# Reshaping a nanobody interface with a lupin S-protein homolog

The target was an S-protein homolog from Lupinus.

Target sequence: MMVGPRSHTLLFPLLLLVSLMGVSGGWWWDDFKYRHVYIKNGLDNGALLTFHCKSENKDDFGIKTLKSGEEFKFQFRPSFFTVTIFRCRFSWLEESHLFDIYDYSRDDLNCHDCYWSIMSDCPCRFDDDSHFYDICTFGYF

Starting nanobody, numbered sequentially along its chain: QVQLQESGGGLVQAGGSLRLSCAASGSVSSNGVMTWYRQAPGKQREWVATMLSDGKKLYASSVEGRFTLSRDNAKNTVYLQMNSLKPEDTAVYYCNLMQDFEVYWGQGTQVTVSS

Backbone model:
Amino acid sequence: MMVGPRSHTLLFPLLLLVSLMGVSGGWWWDDFKYRHVYIKNGLDNGALLTFHCKSENKDDFGIKTLKSGEEFKFQFRPSFFTVTIFRCRFSWLEESHLFDIYDYSRDDLNCHDCYWSIMSDCPCRFDDDSHFYDICTFGYF
Amino acid sequence: QVQLQESGGGLVQAGGSLRLSCAASGSVSSNGVMTWYRQAPGKQREWVATMLSDGKKLYASSVEGRFTLSRDNAKNTVYLQMNSLKPEDTAVYYCNLMQDFEVYWGQGTQVTVSS
């Protein structure tokens, strides 16, 4: 049974796929590894937002302060061994609230770039379909 | 536990000056953020100024250029120097500390600016 030119044809598609993955760089497996969280001050009346976010894995971003409409971003890799959770205390005026700004079980199937607006009544997530911060089904603790 | 005490309030004529102090006692750390708020009668509490842990200072637009923050780390005290005071600066001034995932408040100090 002759092994003809068709064996080379199968190798070409495989080599091309590997070449395309290498030439395209590494951004799709970087997305697989990293998550990005964006926290925006969406408070009414221009209140200053002060917050502190920490994880069980000793990630601690320190205390941050945002004027109205300002945004803070952080990134992390999800843990293979535990469910990654970032809990934040948000404070403005006489208000102080806890919220899990990232919870792997809640969020990972919905966003790898998770955009949040901290509003007086609730934290709201950006909806890619509407282009508004209108996923407001969450509550402060 | 941390306790905060404001002082330095009082009655002053328009154009005058006061210096407020917010002294922290107890388990005070260097990574805290201290903020001044104020509340006039019948109004909601509003942000005035914030001292970040690295010493950066933030001011509300209504007070920028007139109010100045400073800190004495040996006394765990943040000061608010208030110059060119206006009647609309009349309020109870509160200090606030965010530290170690907790928020602490002082009891407030009255500032009254007469016209």

All structures and outcomes here were computed, and none was measured in an assay.

## CDR1 and CDR3 around target H52 and I63

The first step tested the binder substitutions N31D and M98Y. The verdict was a predicted gain. In CDR3, M98 had rested against target T50, F51, H52, I63 and R89. Tyrosine covered much the same patch, reached target S91 and hydrogen-bonded to the backbone of target H52 and R89. In CDR1, position 31 only grazed target I63 before and after, so the broad aromatic ring was the likelier cause. Both substitutions entered the running best.

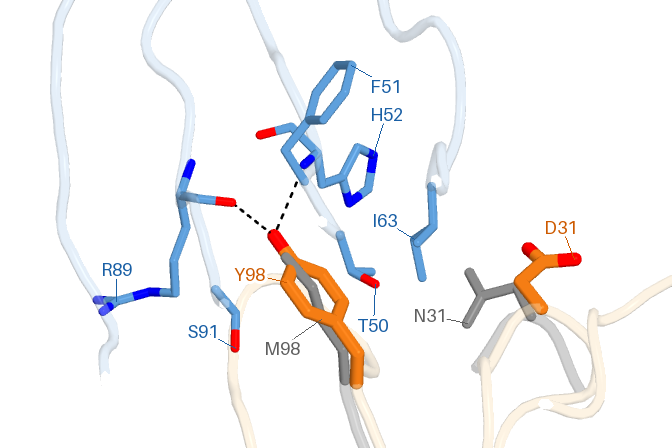
M98Y and N31D near target T50, H52, I63 and R89, with old side chains gray, new ones orange and target residues blue. In every panel, a dashed line is a polar contact in that particular model; some don't hold up in repeat predictions, and the text doesn't count them.

In the model, V33Y, L58E and F101E rendered the binder far less sticky toward the target. No reliable pose emerged. V33 had leaned on target I63, while F101 had lain against target H52, K54, R87, C88, R89 and L98. Glutamate might seem suited to those basic neighbors, but lysine and arginine also have long hydrocarbon stems, which may favor a nonpolar partner. The set was discarded.

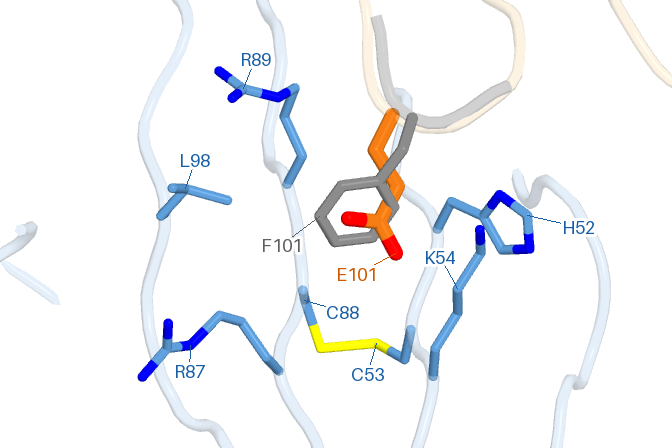
F101E, laid onto the earlier design's pose, beside target H52, K54, R87 and R89.

The D31F, Y98I and E102Q mutant was predicted to bind far less avidly than the running best. It could not be placed with confidence and was dropped. D31 and E102 had made only glancing contact, so suspicion fell on position 98, where a compact, branched isoleucine could supply neither tyrosine's flat face nor its hydroxyl.

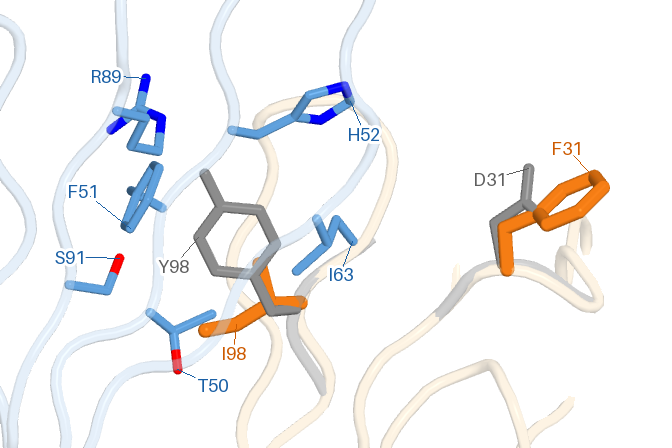
Y98I and D31F with target T50, F51, H52 and I63.

Next came G32L and V33Q in CDR1, and the verdict was a large predicted loss. G32 had skimmed target I63 and V33 had pressed against it, but the variant had no dependable pose. Leucine may have crowded the loop, or polar glutamine may have made a poor neighbor for the target's isoleucine. Neither was kept.

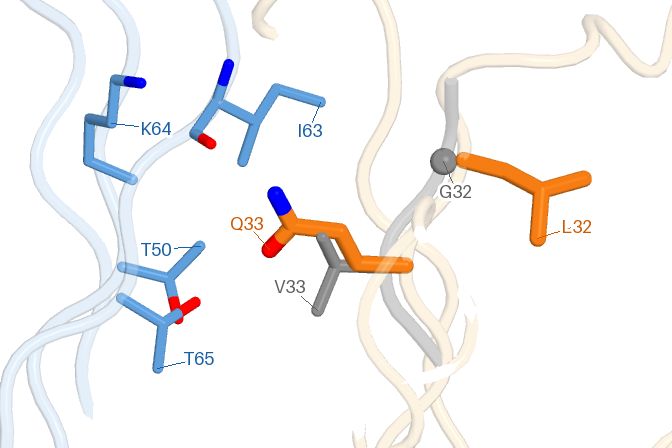
V33Q and G32L, superimposed on the earlier design's pose, near target T50, I63, K64 and T65.

S29L, G32S and Y98F made the modelled binder stickier. Phenylalanine gave up tyrosine's hydrogen bonds but still covered target T50, F51, H52, I63, R89 and S91, suggesting that the ring mattered more than the hydroxyl. L29 found no lasting contact, and S32 only brushed target I63. Nearby, D31 settled against target I63 and hydrogen-bonded to its backbone, while V33 reached target T50, so a better seated CDR1 may have contributed. All three substitutions were carried forward.

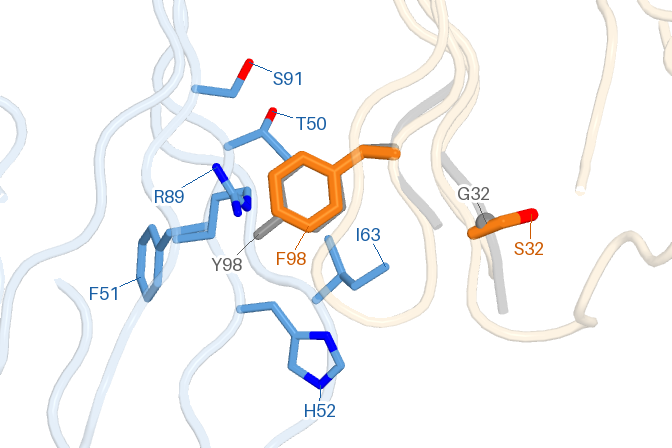
Y98F and G32S among target T50, F51, H52, I63, R89 and S91.

## CDR2 and the edge at target L48, T65 and K67

The D31G and L58Y mutant was expected to bind less avidly than the running best. Glycine lost the hydrogen bond and most of the contact with target I63, while position 58 in CDR2 shifted from target L48 to K67. A new salt bridge from E102 to target R89 and a backbone hydrogen bond from F101 to target H52 apparently did not compensate. A looser CDR1 or the bulkier tyrosine could have been responsible, and both substitutions were dropped.

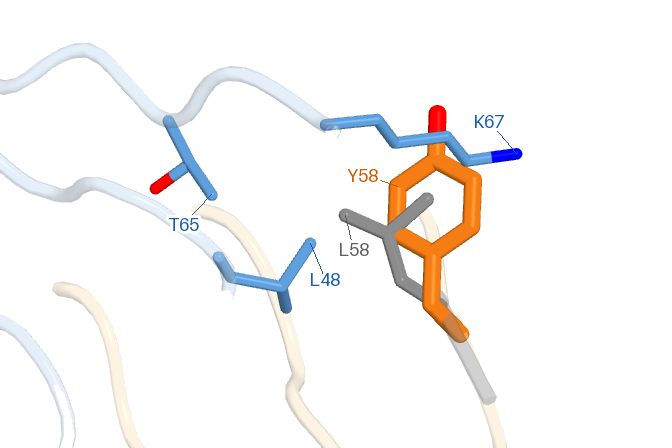
L58Y beside target L48, T65 and K67.

For T50L and D100G in the binder, the computed verdict was neutral. Leucine kept the contact with target L48 and added T65, though binder L52 lost its own hold on that threonine. Glycine removed the salt bridge from D100 to target K54, and framework Y37 lost a hydrogen bond to the backbone of target L93. Either gains and losses cancelled or these contacts counted for little. The running best stayed as it was.

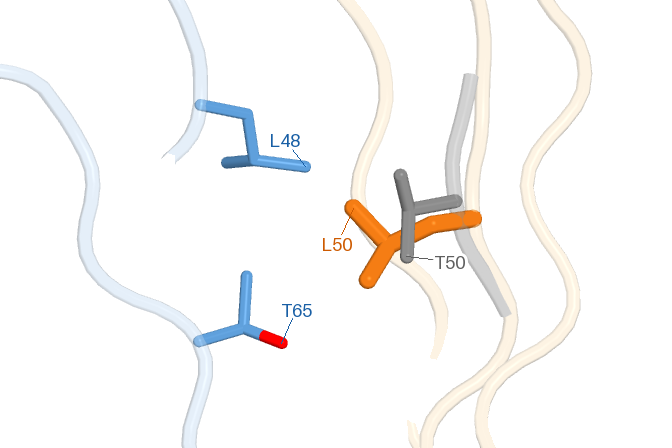
Binder T50L next to target L48 and T65.

## CDR3 along the target strands bearing H52 and R89

V33L, L52M and F101R left the binder much less sticky in the prediction. The variant had no trustworthy pose and was set aside. Arginine at 101 would have brought positive charge close to target K54, R87 and R89, a plausible source of repulsion. The other substitutions could also have disturbed the fit of position 33 against target T50 and I63, or of position 52 against target T65.

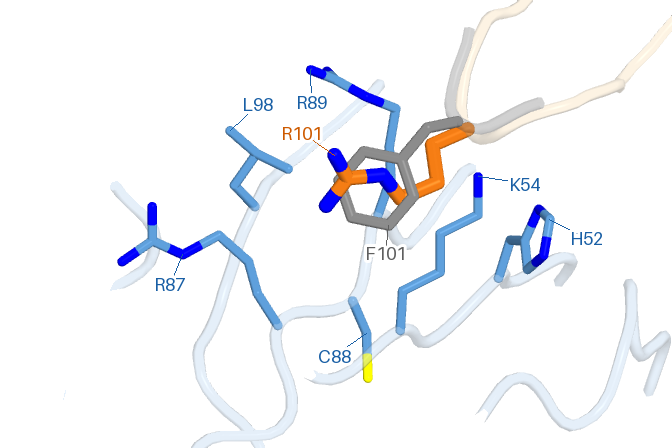
F101R with target H52, K54, R87 and R89.

The D31W and F98T mutant was predicted to bind much less avidly than the running best. Its placement was uncertain, and it was not kept. Threonine was probably too small to span the surface that F98 had covered, from target I63 across to S91. Tryptophan also replaced the aspartate that had bonded to the backbone of target I63, so both loops may have suffered.

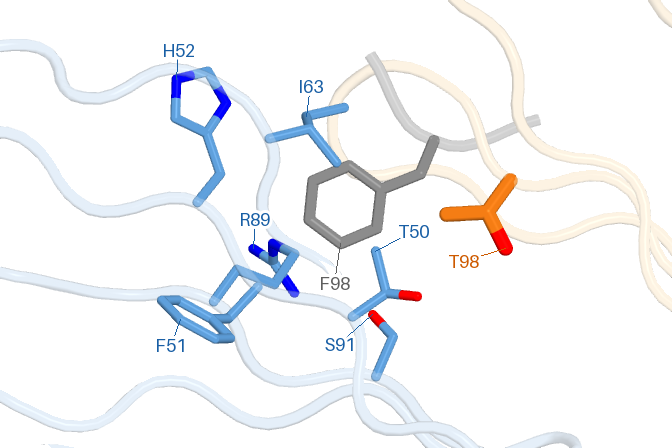
F98T facing target T50, F51, H52, I63 and S91.

The next step paired S32A with F101M, and the verdict was a predicted gain. Methionine stayed against target H52, K54, R87 and C88 but gave up the ring's packing with target R89 and L98. Its backbone kept the hydrogen bond to target R89 and added one to H52, and E102 formed a salt bridge with target R89. A flexible nonpolar chain may have let CDR3 lie more snugly along the strands. A32, like serine, only grazed target I63, though an effect on loop shape remained possible. Both joined the running best.

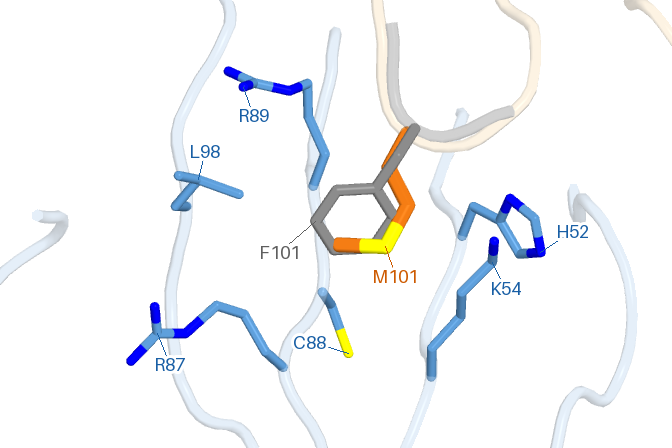
F101M among target H52, K54, R87, C88, R89 and L98.

As modelled, T50A and E102P rendered the binder less sticky. Binder position 50 hardly met target L48 in either form, but proline erased the salt bridge to target R89. Neighboring M101 lost its backbone hydrogen bond to target H52, perhaps because proline constrained the loop. V33 also left target T50, and framework R45 left target E94. New contacts from W47 to target G46 and A47, and from L58 to target T65, did not seem to make up the difference. The pair was dropped.

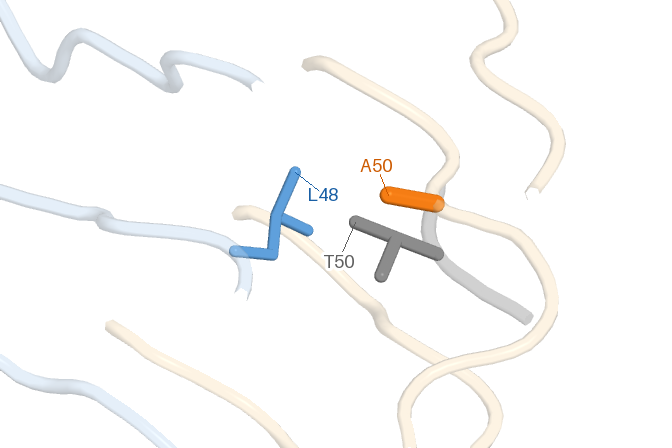
Binder T50A beside target L48.

The D31Y, L52I and F98L mutant was expected to bind far less avidly than the running best. Leucine at 98 still met target T50, F51 and I63 but no longer reached H52, R89 or S91. D31 had by now only a faint contact with target I63, whereas Y31 lay against both target H52 and I63. Position 52 of the binder stayed on target T65. Although other CDR3 residues gained contacts with target H52 and R89, these apparently could not stand in for the ring. The variant was discarded.

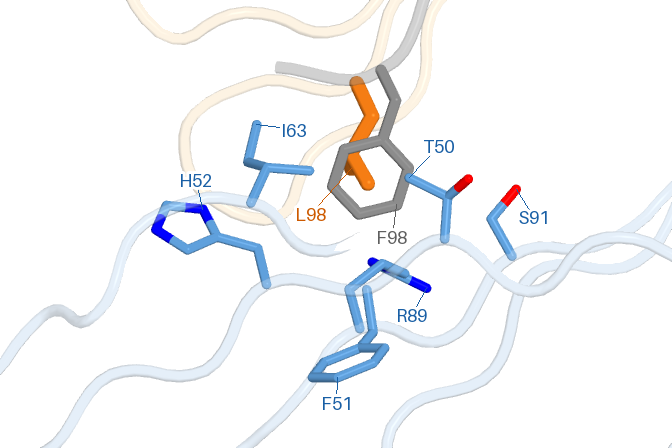
F98L with target T50, F51, H52, I63, R89 and S91.

D31N and F98T were tested together, and the verdict was a large computed loss. No convincing pose remained, and neither was retained. Asparagine merely restored the starting residue at a lightly engaged position, so this step pointed more clearly than the earlier threonine variant to the missing ring at 98.

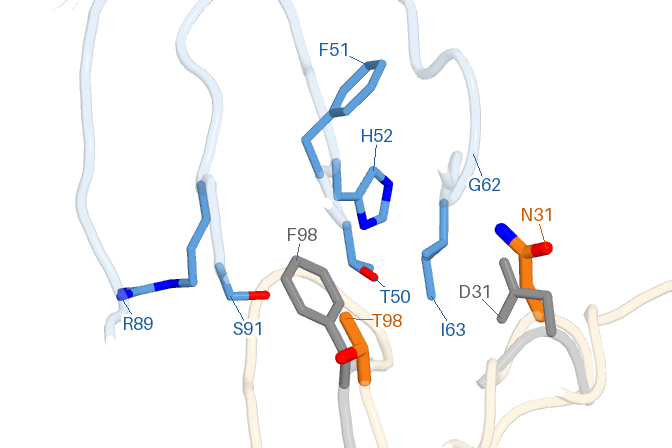
F98T and D31N near target T50, H52, G62 and I63.

F98S and V103L made the binder far less sticky in the model. The complex could not be reliably arranged, and the running best stood. V103 had only skirted target R89, S91 and S96, whereas F98 had been central. A small polar serine would probably have left that patch uncovered, although crowding by leucine could not be excluded.

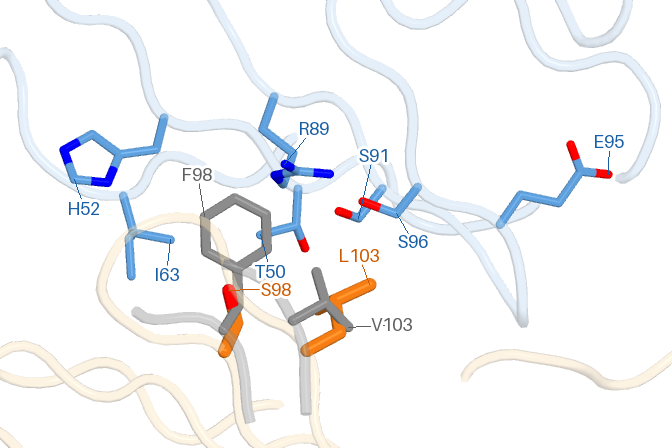
F98S and V103L alongside target H52, I63, R89, S91 and S96.

The D31I, D54I and M101F mutant was predicted to bind much less avidly than the running best. It lacked a credible pose and was dropped. The earlier contacts did not explain so large a fall: D31 had hardly touched the target, binder D54 had no stable partner there, and phenylalanine had served at 101 before. Replacing two aspartates with greasy side chains may have unsettled CDR1 or CDR2.

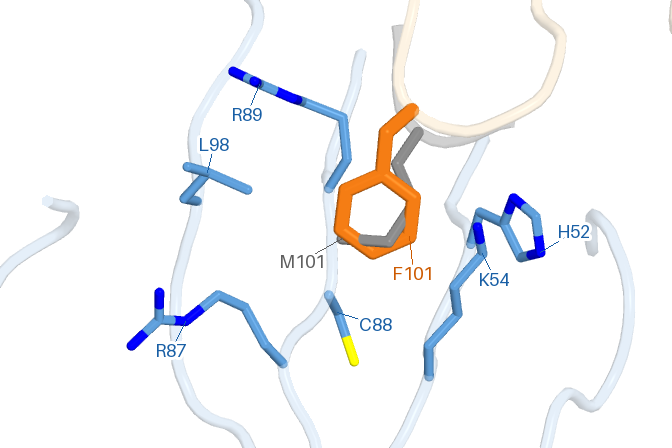
M101F beside target H52, K54, R87 and R89.

For F98Q, D100H and V103L, the verdict was a heavy predicted loss. No pose was well supported, and none of the three was kept. Glutamine offered length but no aromatic face for the patch around target F51 and I63, and histidine could not reproduce the salt bridge to target K54. Because that bridge had been lost earlier in a neutral step, F98Q seemed the likelier cause.

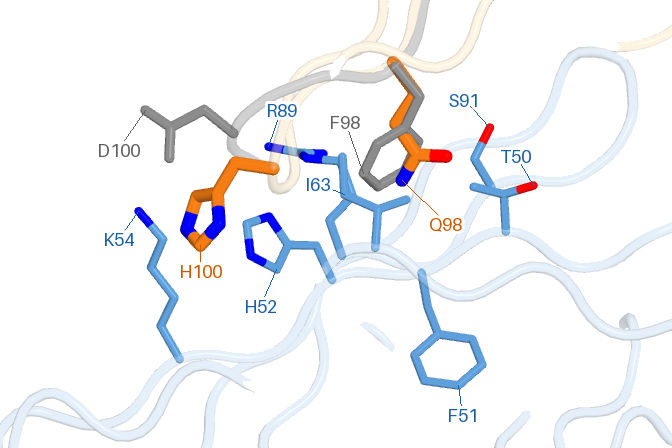
F98Q and D100H, laid onto the earlier design's pose, with target F51, H52, K54 and I63.

L29S and M101F rendered the modelled binder less sticky. Position 29 had no persistent contact either way. Phenylalanine regained its packing with target R89 and L98 but lost the backbone hydrogen bond to target H52, while D100 lost its salt bridge to target K54 and V33 slipped off target T50. This supported the idea that methionine helped the surrounding residues seat themselves, even though the ring touched more of the target. Neither reversion was adopted.

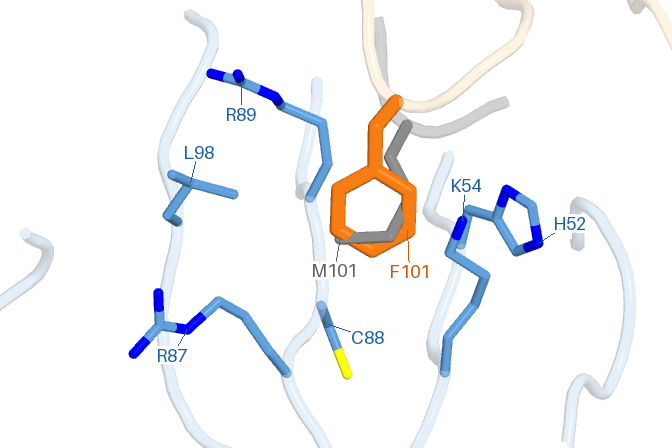
M101F among target H52, K54, R87, C88, R89 and L98.

The M101N and V103S mutant was expected to bind far less avidly than the running best. It could not be positioned with any certainty and was set aside. Short, polar asparagine probably could not match methionine's packing against target H52, K54, R87 and C88, and serine removed more nonpolar surface near target R89.

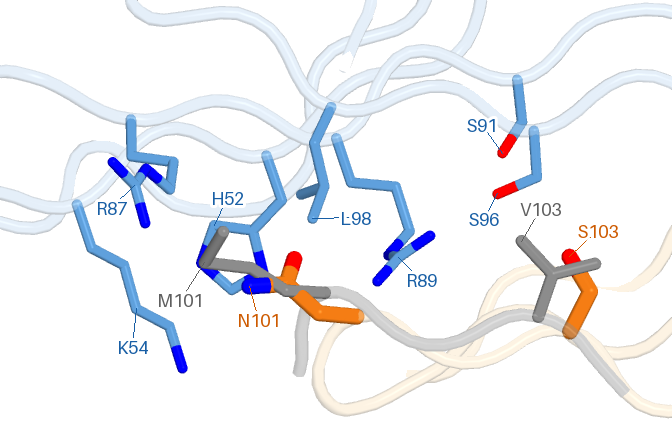
M101N and V103S near target H52, K54, R87, R89 and S96.

## The interface as a whole

The best design overall carried S29L, N31D, G32A, M98F and F101M. It had a confidently modelled interface and was predicted to bind far better than the starting nanobody.

Final sequence: QVQLQESGGGLVQAGGSLRLSCAASGSVLSDAVMTWYRQAPGKQREWVATMLSDGKKLYASSVEGRFTLSRDNAKNTVYLQMNSLKPEDTAVYYCNLFQDMEVYWGQGTQVTVSS

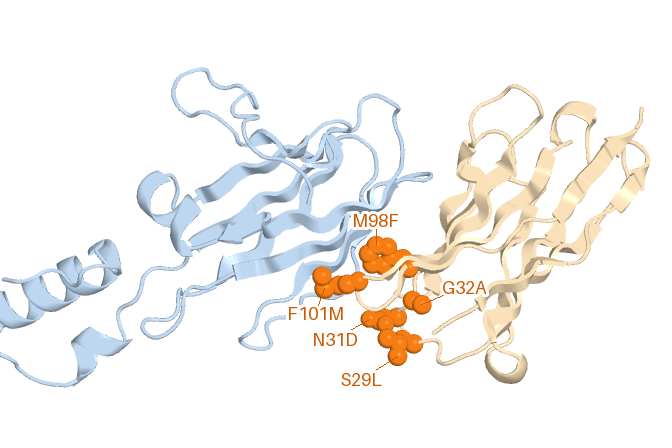
The final complex, with the target pale blue, the binder pale orange and side chains that differ from the start as orange spheres.

Because substitutions always came in groups, the preference at each position remained an inference. The predictions favored an interface built on CDR3, with an aromatic ring at 98, best seen with phenylalanine, spread over target T50, F51, H52, I63, R89 and S91. At 101 they favored a sizeable nonpolar side chain, with methionine ahead of phenylalanine and the backbone bonded to target H52 and R89. Acidic D100 and E102 paired with target K54 and R89, though the first bridge appeared dispensable.

Around that core, the favored designs kept aspartate at 31, a small residue at 32 and valine at 33 beside target I63. In CDR2, L52 and L58 met target T65 and K67. The framework contributed too, with Y37 and W105 on target L93, R45 on target E94 and W47 on target L48.

The predictions disfavored variants that replaced the ring at 98 with a branched aliphatic or polar side chain, put a charged or short polar residue at 101, placed proline at 102, or added bulk at 32 and 33.